# Minibinder design against a Stenotrophomonas Sel1 repeat family protein

Target, a Sel1 repeat family protein from Stenotrophomonas (possibly one domain): MVVVPTIVQSVTRSLLSVTVSAVGCQRQKKWLRRTRRINWVPSRPTTFNVGAQARPERGSSHMGNLPTALSENFSVLLDSGDMAGAASLIRSAAVVGSAEAIFLSSSFSRPHESIDEFELRSLAEVELSAAKGYAPAQYRLGCYLQFGDFVDVDPVGAAQYFKLAAKAGYPPAMYEYGLALLHGIGVDSKHDEAISWIMLSAEKGDETAAEFLKNMRDS

Starting minibinder: MKKTARERYEEAKKRREERKKRFRDAFIKQRKDRGLAEIAEKLWNISKKRYEKEPGPIYPIEYDE

The predicted pose of the binder on its target:
């Protein structure tokens, strides 16, 4: 079951960059930049990648959530307007099985791909990336299941994916899993655990979690 | 007939707006179904910025070749 979303070209040739609408291109670049800034694509400073994570932190599911050369190179190419290079980078890494690259591929349409074709591929790629343990993909699939986007509503499945991504250290998933526990959506209600997850999400910079806690204190 | 890149972009934008409405409706319903209708709208207002920015399928540059 597929609900239709928007598509970005993910495979390029130099000819493609010539035909890109300047207005559409800038709007999409802005949208991509805002998306990256919420860190669902783990973009971290280069110095942080070089050794900032020398000491392993015990996440529950996956070390692959740490910033990588792939995410930095992809961001640089997008910021420079080299959509062809960005698409080629992602496709090459996805072919060899990078869960991060598969997730990035799911976010962009390809030349001549219909919206319906893109949505089917995008869902399949999000599912594959989530199965490989990539927390941003697990979070996105959780959102699909929670809201019935591309799939039938399944709050139980959503909570399970949010839990996996939360244990991997992804703050948006900590908040969503916390809400699920607080309100008994897809899981049994556990108030103390719920608040702990939301507090951890806020500690890691999730502004929504911080605002939730502020409103809870003020009521 | 092959749609232009602009036409595909505008269609995708419309689908994104429809998705935002579905997200809100589902969020509210899930709380109403659990007796939490009183707080559902307030909590949506706290959370909606995230869901409206949620980077589901990104509405992309479509290129004509």
């Amino acid at each position: 079951m597929v609900v239709v979303p928007t598509i970005v070209q993910s495979v390029t040739r130099s000819l493609l960059s010539v035909t890109v609408s300047a207005v559409g291109c800038q709007r999409q670049k802005k949208w991509l930049r805002r998306t990256r800034r919420i860190n669902w694509v783990p973009s971290r400073p280069t110095t942080f990648n070089v050794g900032a994570q020398a000491r392993p932190e015990r996440g529950s599911s996956h070390m692959g959530n740490l910033p990588t050369a792939l995410s930095e190179n992809f961001s640089v190419l997008l910021d420079s307007g080299d959509m062809a290079g960005a698409a080629s980078l992602i496709r090459s890494a996805a072919v060899v099985g990078s869960a991060e690259a598969i997730f990035l591929s799911s976010s962009f349409s390809r030349p001549h791909e219909s919206i319906d074709e893109f949505e089917l591929r995008s869902l399949a790629e999000v599912e594959l990336s989530a199965a490989k343990g990539y927390a941003p993909a697990q979070y996105r699939l959780g959102c699909y299941l929670q809201f019935g986007d591309f799939v039938d509503v399944d709050p139980v499945g959503a909570a399970q994916y949010f839990k996996l991504a939360a244990k991997a250290g992804y703050p948006p998933a900590m908040y969503e899993y916390g809400l699920a526990l607080l309100h008994g959506i897809g899981v049994d209600s556990k108030h103390d655990e719920a608040i702990s997850w939301i507090m951890l999400s806020a500690e890691k910079g999730d502004e929504t979690a911080a605002e939730f806690l502020k409103n809870m204190r003020d009521s | 007939m092959k749609k232009t890149a602009r036409e595909r972009y505008e269609e995708a934008k419309k689908r994104r707006e429809e998705r935002k409405k579905r997200f809100r409706d589902a969020f509210i319903k899930q709380r109403k179904d659990r007796g939490l209708a009183e707080i559902a709208e307030k909590l949506w207002n706290i959370s909606k910025k995230r869901y409206e920015k949620e980077p589901g399928p990104i509405y992309p540059i479509e290129y004509d070749e």

All structures and binding effects here are computed predictions that would need experimental testing.

## 1. R15K/L43R/E54I

Predicted affinity falls sharply with R15K/L43R/E54I, and the starting sequence remains the working design. Binder R15 forms salt bridges with target D116 and E119, L43 rests against target L179 and F212, and E54 makes little contact. The mutant cannot be placed reliably, but a charged arginine plausibly suits that hydrophobic patch poorly.

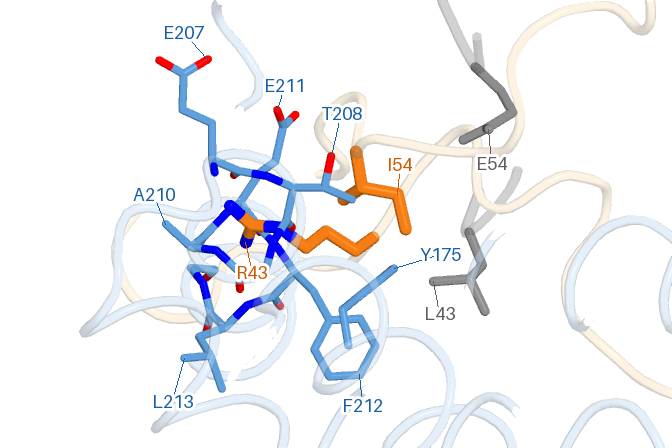
L43R/E54I overlaid on the earlier pose near target Y175, E211 and F212, with old side chains gray, new ones orange and target residues blue. Throughout, dashed lines are the polar contacts of just the one model drawn; the text follows the consensus of the predictions, so the two can differ.

## 2. E11F/F23M/P57Q

The E11F/F23M/P57Q mutant is predicted to bind far more weakly and is dropped. Originally, binder E11 touches target I115, F23 meets target F147 and D149, and P57 sits against target F118, Y144 and F150. The new binding mode is uncertain, though polar glutamine may fit those aromatic rings less well than proline.

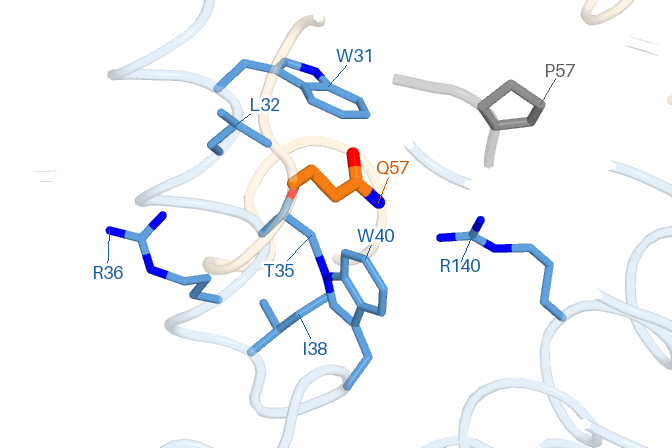
P57Q overlaid on the earlier pose near target I38, W40 and R140.

## 3. Y9D/R15M/A26H

Y9D/R15M/A26H is expected to reduce affinity greatly and is set aside. No dependable complex emerges. Methionine cannot make binder R15's salt bridges, and histidine may crowd target F147 where A26 fits. Binder Y9 has no stable contact to lose.

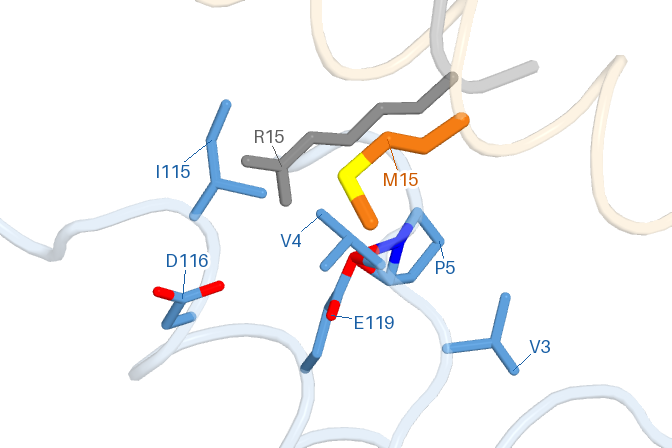
R15M overlaid on the earlier pose near target I115, D116 and E119.

## 4. R16Y/R31Y/Y63E

With R16Y/R31Y/Y63E, predicted affinity rises, and this mutant becomes the working design. Binder Y31, on the first helix, keeps arginine's hydrogen bond to target H183 and adds ring contact with H183 and I185. Position 16 stays free, while position 63 loses target M83.

The binder shifts, bringing Q30 against target Q146 and I39 against target H183, while R22 loses its salt bridge to target D149. Better packing around H183 may explain the gain, though no replacement is tested alone.

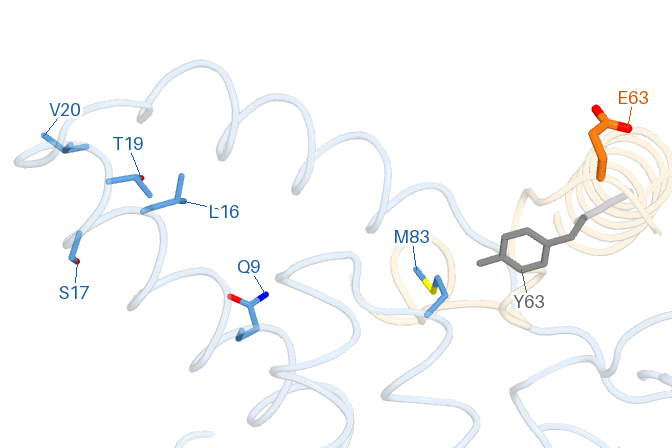
Y63E near target T19, V20 and M83.

## 5. R19L/R50Y/Y51Q

R19L/R50Y/Y51Q lowers predicted affinity steeply and is not kept. In the working design, binder R19 pairs with target E119 and D149, and R50 with target E176 and D206. Binder Y51 touches target F147 and hydrogen-bonds to E176. Removing both charges and a ring together may be why the model finds no convincing arrangement.

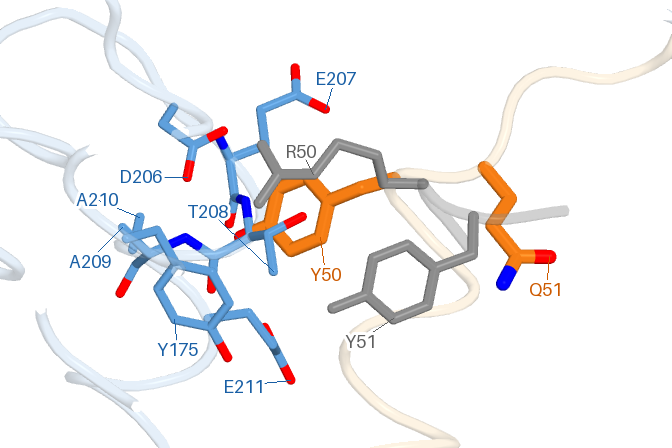
R50Y/Y51Q overlaid on the earlier pose near target Y175, D206 and T208.

## 6. F27L/R34G

Much weaker binding is predicted for F27L/R34G, which is discarded. Binder F27 lies against target F147, and R34 hydrogen-bonds to the backbone of target G184. The mutant's placement is unresolved, but leucine offers no aromatic face, and glycine both removes a side chain and tends to loosen helices.

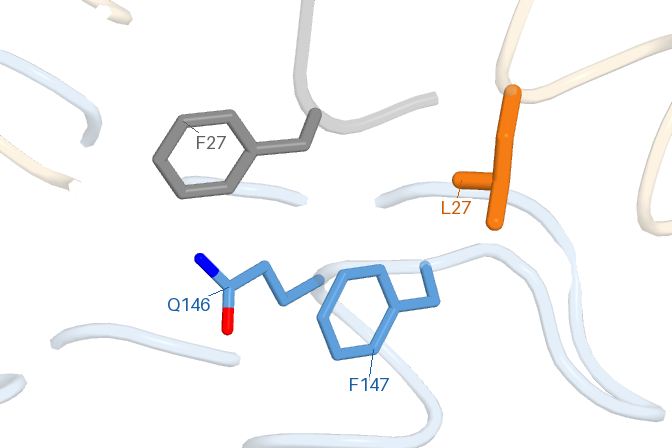
F27L overlaid on the earlier pose near target Q146 and F147.

## 7. R19I/E54F

Predicted affinity falls with R19I/E54F, so the working design stands. Binder I19 only grazes target D149, giving up arginine's salt bridges and its contact with target F150. In the binder's loop, F54 gains target R140, C143 and Y144. That packing apparently fails to offset the lost charge pairing.

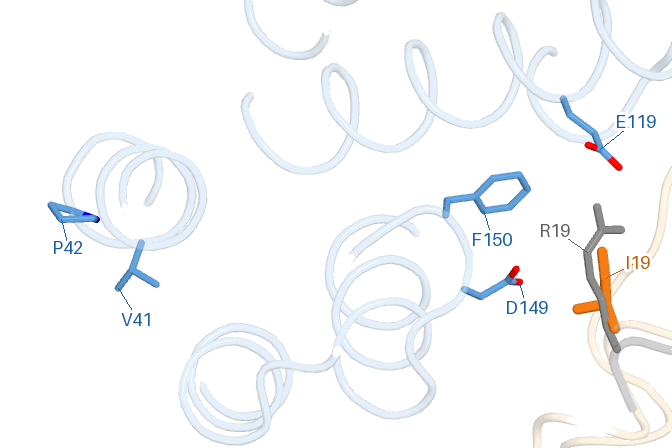
R19I near target E119, D149 and F150.

## 8. R50Y/E65F

R50Y/E65F is predicted to bind more weakly and is left behind. Binder Y50 keeps contact with target P172 and T208 and adds Y175, but trades arginine's salt bridges for a hydrogen bond to target D206. Position 65 has no lasting contact either way, and binder R34 loses packing against target G184. The cause is not isolated.

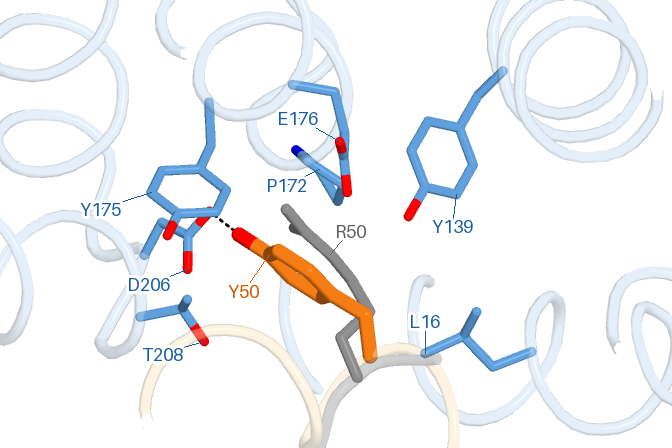
R50Y near target P172, Y175, E176 and D206.

## 9. K2P/R15F

K2P/R15F is expected to reduce affinity and is not adopted. Binder P2 loses lysine's hydrogen bond to target H112. Binder F15 merely brushes target E119, where arginine pairs with both D116 and E119 and touches I115. An uncharged ring seems a poor partner for this acidic patch.

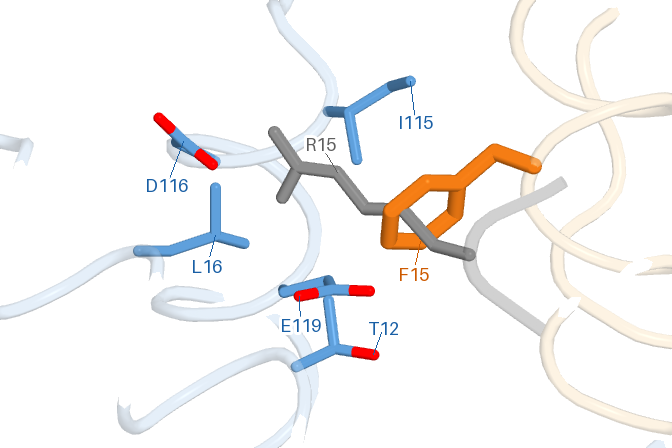
R15F near target I115, D116 and E119.

## 10. K2Y/E17L/W44I

A large drop in predicted affinity follows K2Y/E17L/W44I, and the working design is unchanged. None of the new side chains holds a contact. The binder loses K2's bond to target H112, W44's faint touch on target F147 and L43's contact with target H183. These modest losses do not explain so large a fall.

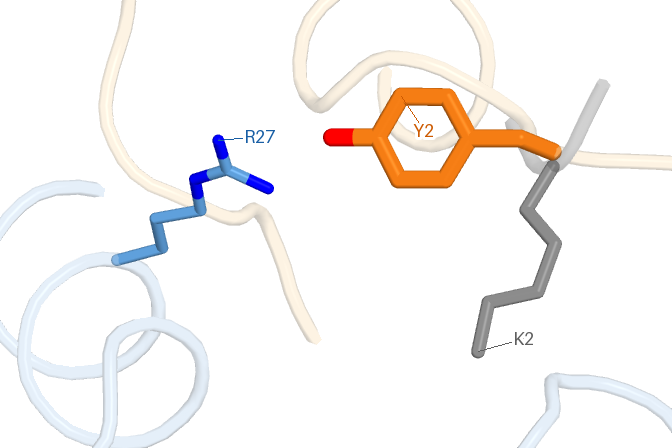
K2Y near target R27, with the old binder overlaid on the new pose.

## 11. R50Y/P55V

R50Y/P55V leaves predicted affinity about level and is not carried forward. Binder Y50 again exchanges salt bridges for packing and a hydrogen bond to target D206. In the loop, V55 settles against target Y139 and C143, where proline had only glancing contacts, and E54 also reaches Y139. Either the loop compensates or tyrosine itself costs little.

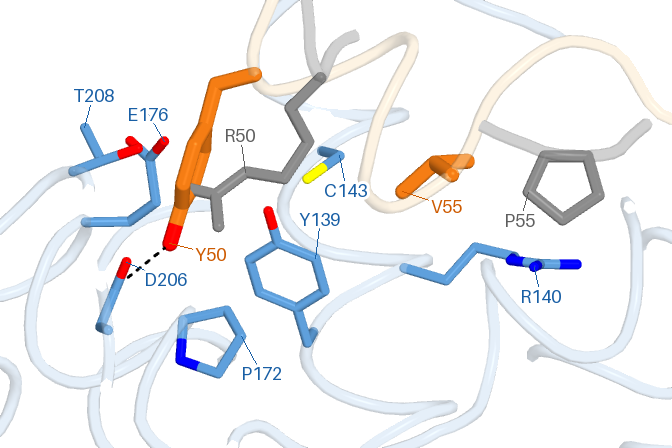
R50Y/P55V near target Y139, C143, E176 and D206.

## 12. F27L/Y31A/E62R

The F27L/Y31A/E62R mutant is predicted to bind much more weakly and is dropped. Its position on the target is uncertain. It removes the binder rings that meet target F147, H183 and I185, a likelier cause than replacing E62, which has no persistent contact.

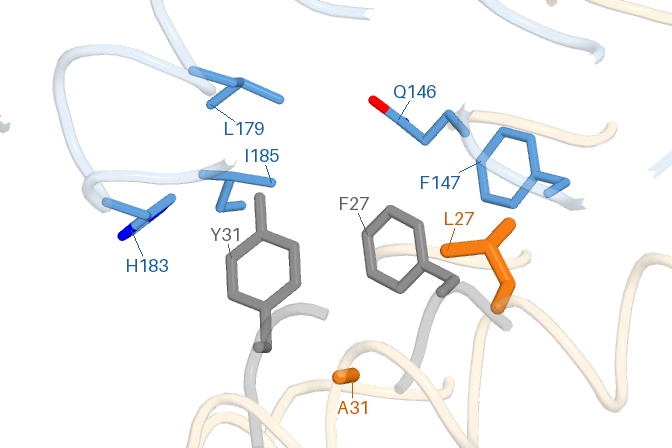
F27L/Y31A near target F147, H183 and I185.

## 13. A26N/P60V

A26N/P60V is expected to enhance affinity and becomes the working design. Binder N26 keeps alanine's contact with target F147 and adds a hydrogen bond to its backbone. Binder V60 meets target F108 and forms a backbone hydrogen bond to target S109, which proline hardly reached. Unlike proline, valine has a backbone NH to donate.

As the complex adjusts, binder R22 bonds to the backbone of target G148, P55 to target R140, and Y59 touches target I115. Binder Y31 loses its hydrogen bond to target H183. The added polar contacts may drive the gain, but the two replacements cannot be separated.

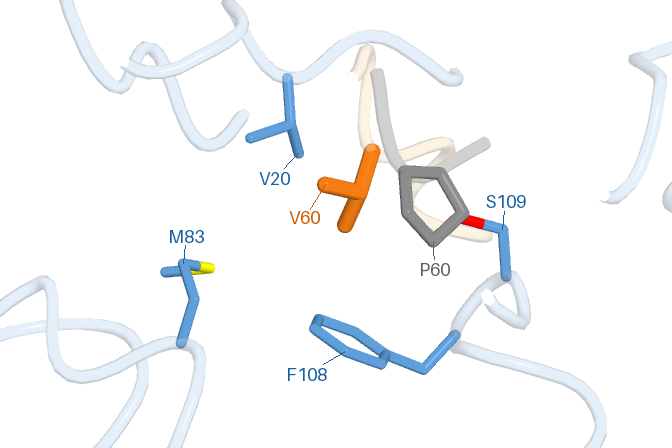
P60V near target F108 and S109.

## 14. L36K/R50M

Predicted affinity holds steady with L36K/R50M, which is not retained. Binder K36 preserves leucine's contact with target H183 and adds a hydrogen bond. M50 loses the salt bridges but lies against target Y139, P172, Y175, E176 and T208. Packing may be able to substitute for charge here.

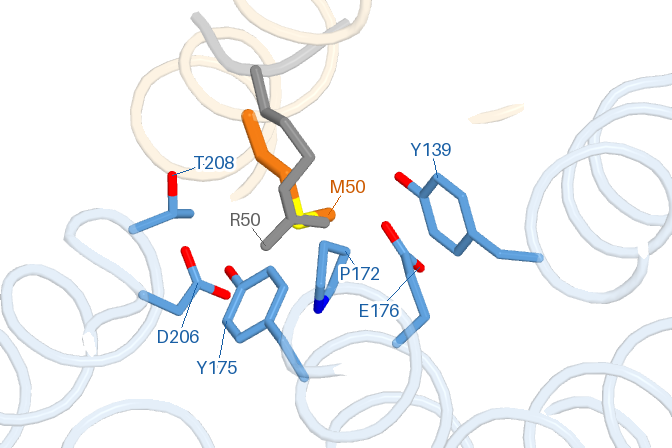
R50M near target Y139, P172, Y175 and E176.

## 15. K53A/Y59F

K53A/Y59F is predicted to bind about as tightly, so the working design stays. Binder A53 loses the salt bridge to target E207. F59 keeps tyrosine's contacts with target I115 and F118, exchanging V18 for S109 and S114. Neither the lysine's charge nor the tyrosine's hydroxyl appears essential.

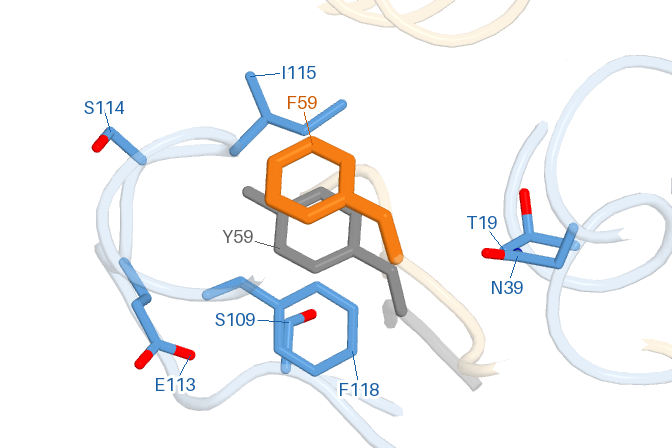
Y59F near target S109, S114, I115 and F118.

## 16. I39H/G56Q

Little change in affinity is expected from I39H/G56Q, and it is not taken up. Binder H39 loses isoleucine's contact with target H183. Q56 touches target W40 in place of glycine's backbone bond to target S14. New contacts from binder Y9, Y59 and V60 around target R37 and I38 may balance these losses.

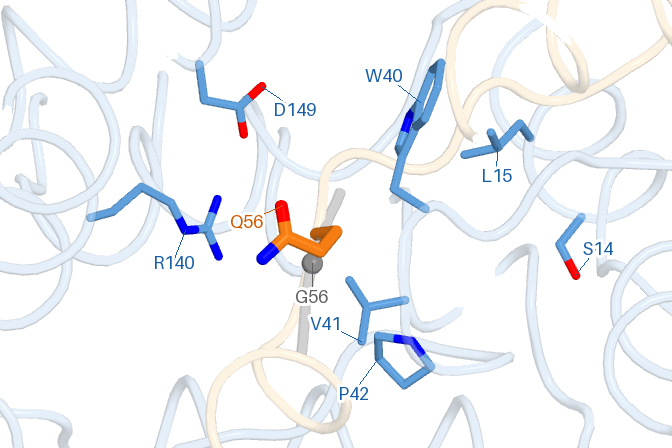
G56Q near target S14, L15 and W40.

## 17. R34N/E63K

With R34N/E63K, predicted affinity is essentially unchanged, as is the working design. Binder N34 touches target I185 instead of bonding to the backbone of target H183 and G184, suggesting that those bonds are dispensable. Position 63 loses only a faint contact with target K29.

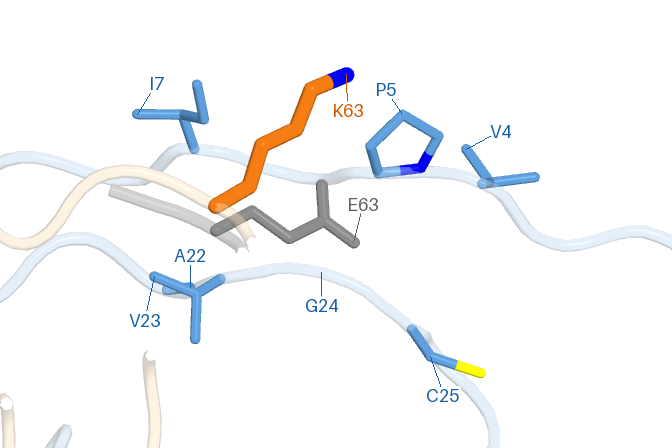
E63K near target V4, P5 and I7.

## 18. Q30N/R34Y/E63Y

Predicted affinity falls with Q30N/R34Y/E63Y, which is set aside. The shorter binder N30 loses glutamine's hydrogen bond to the backbone of target Q146. Y34 trades its hydrogen bonds for contact with target P155 and I185, and Y63 reaches target V4. Binder R22 also loses target G148, and Y51 loses target F147. Since N34 was tolerated, the losses around target Q146 to G148 seem the likelier cause.

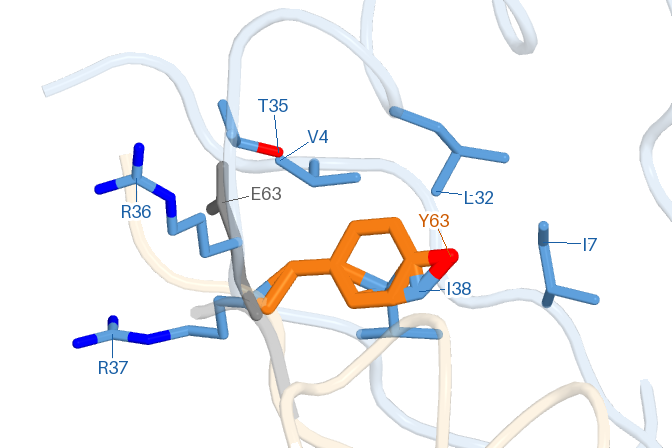
E63Y near target V4, I7 and I38, with the old binder overlaid on the new pose.

## What this target wants from a binder

The best design is mutant 13, carrying R16Y/A26N/R31Y/P60V/Y63E. It is predicted to bind far more tightly than the start, with a confidently modelled interface in which binder Y16 now touches target L16 and S17.

Final sequence: MKKTARERYEEAKKRYEERKKRFRDNFIKQYKDRGLAEIAEKLWNISKKRYEKEPGPIYVIEEDE

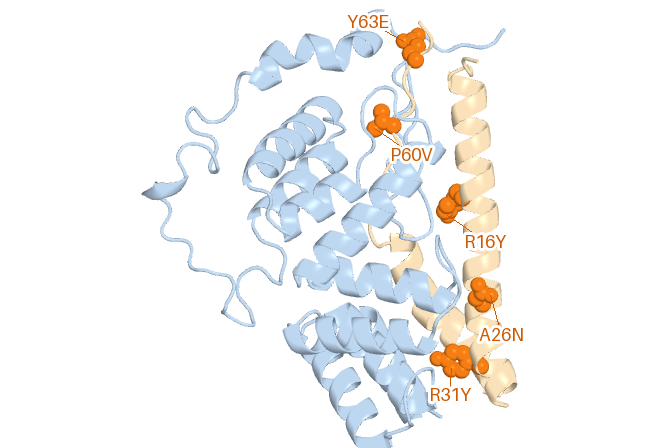
The final complex, with the target pale blue, the binder pale orange and the changed side chains as orange spheres.

On the binder's first helix, the predictions favor arginines at 15 and 19, facing target D116, E119 and D149. They also favor aromatic rings at 23, 27 and 31 against target F147, H183 and I185, with N26 and Q30 bonding to the target backbone.

On the second helix, they favor hydrophobic L43 and I46 against target F212, and Y51 between target F147 and E176. Position 50 accepts arginine or, in some combinations, methionine or tyrosine. The binder's loop does best with P57 and an aromatic residue at 59 against target F118, and V60 beside target F108 and S109.

The predictions argue against removing the arginines at 15 and 19, shrinking the rings at 27 and 31, placing charge at 43, or putting glycine at 34. Because every mutant combines replacements, each of these preferences remains an inference.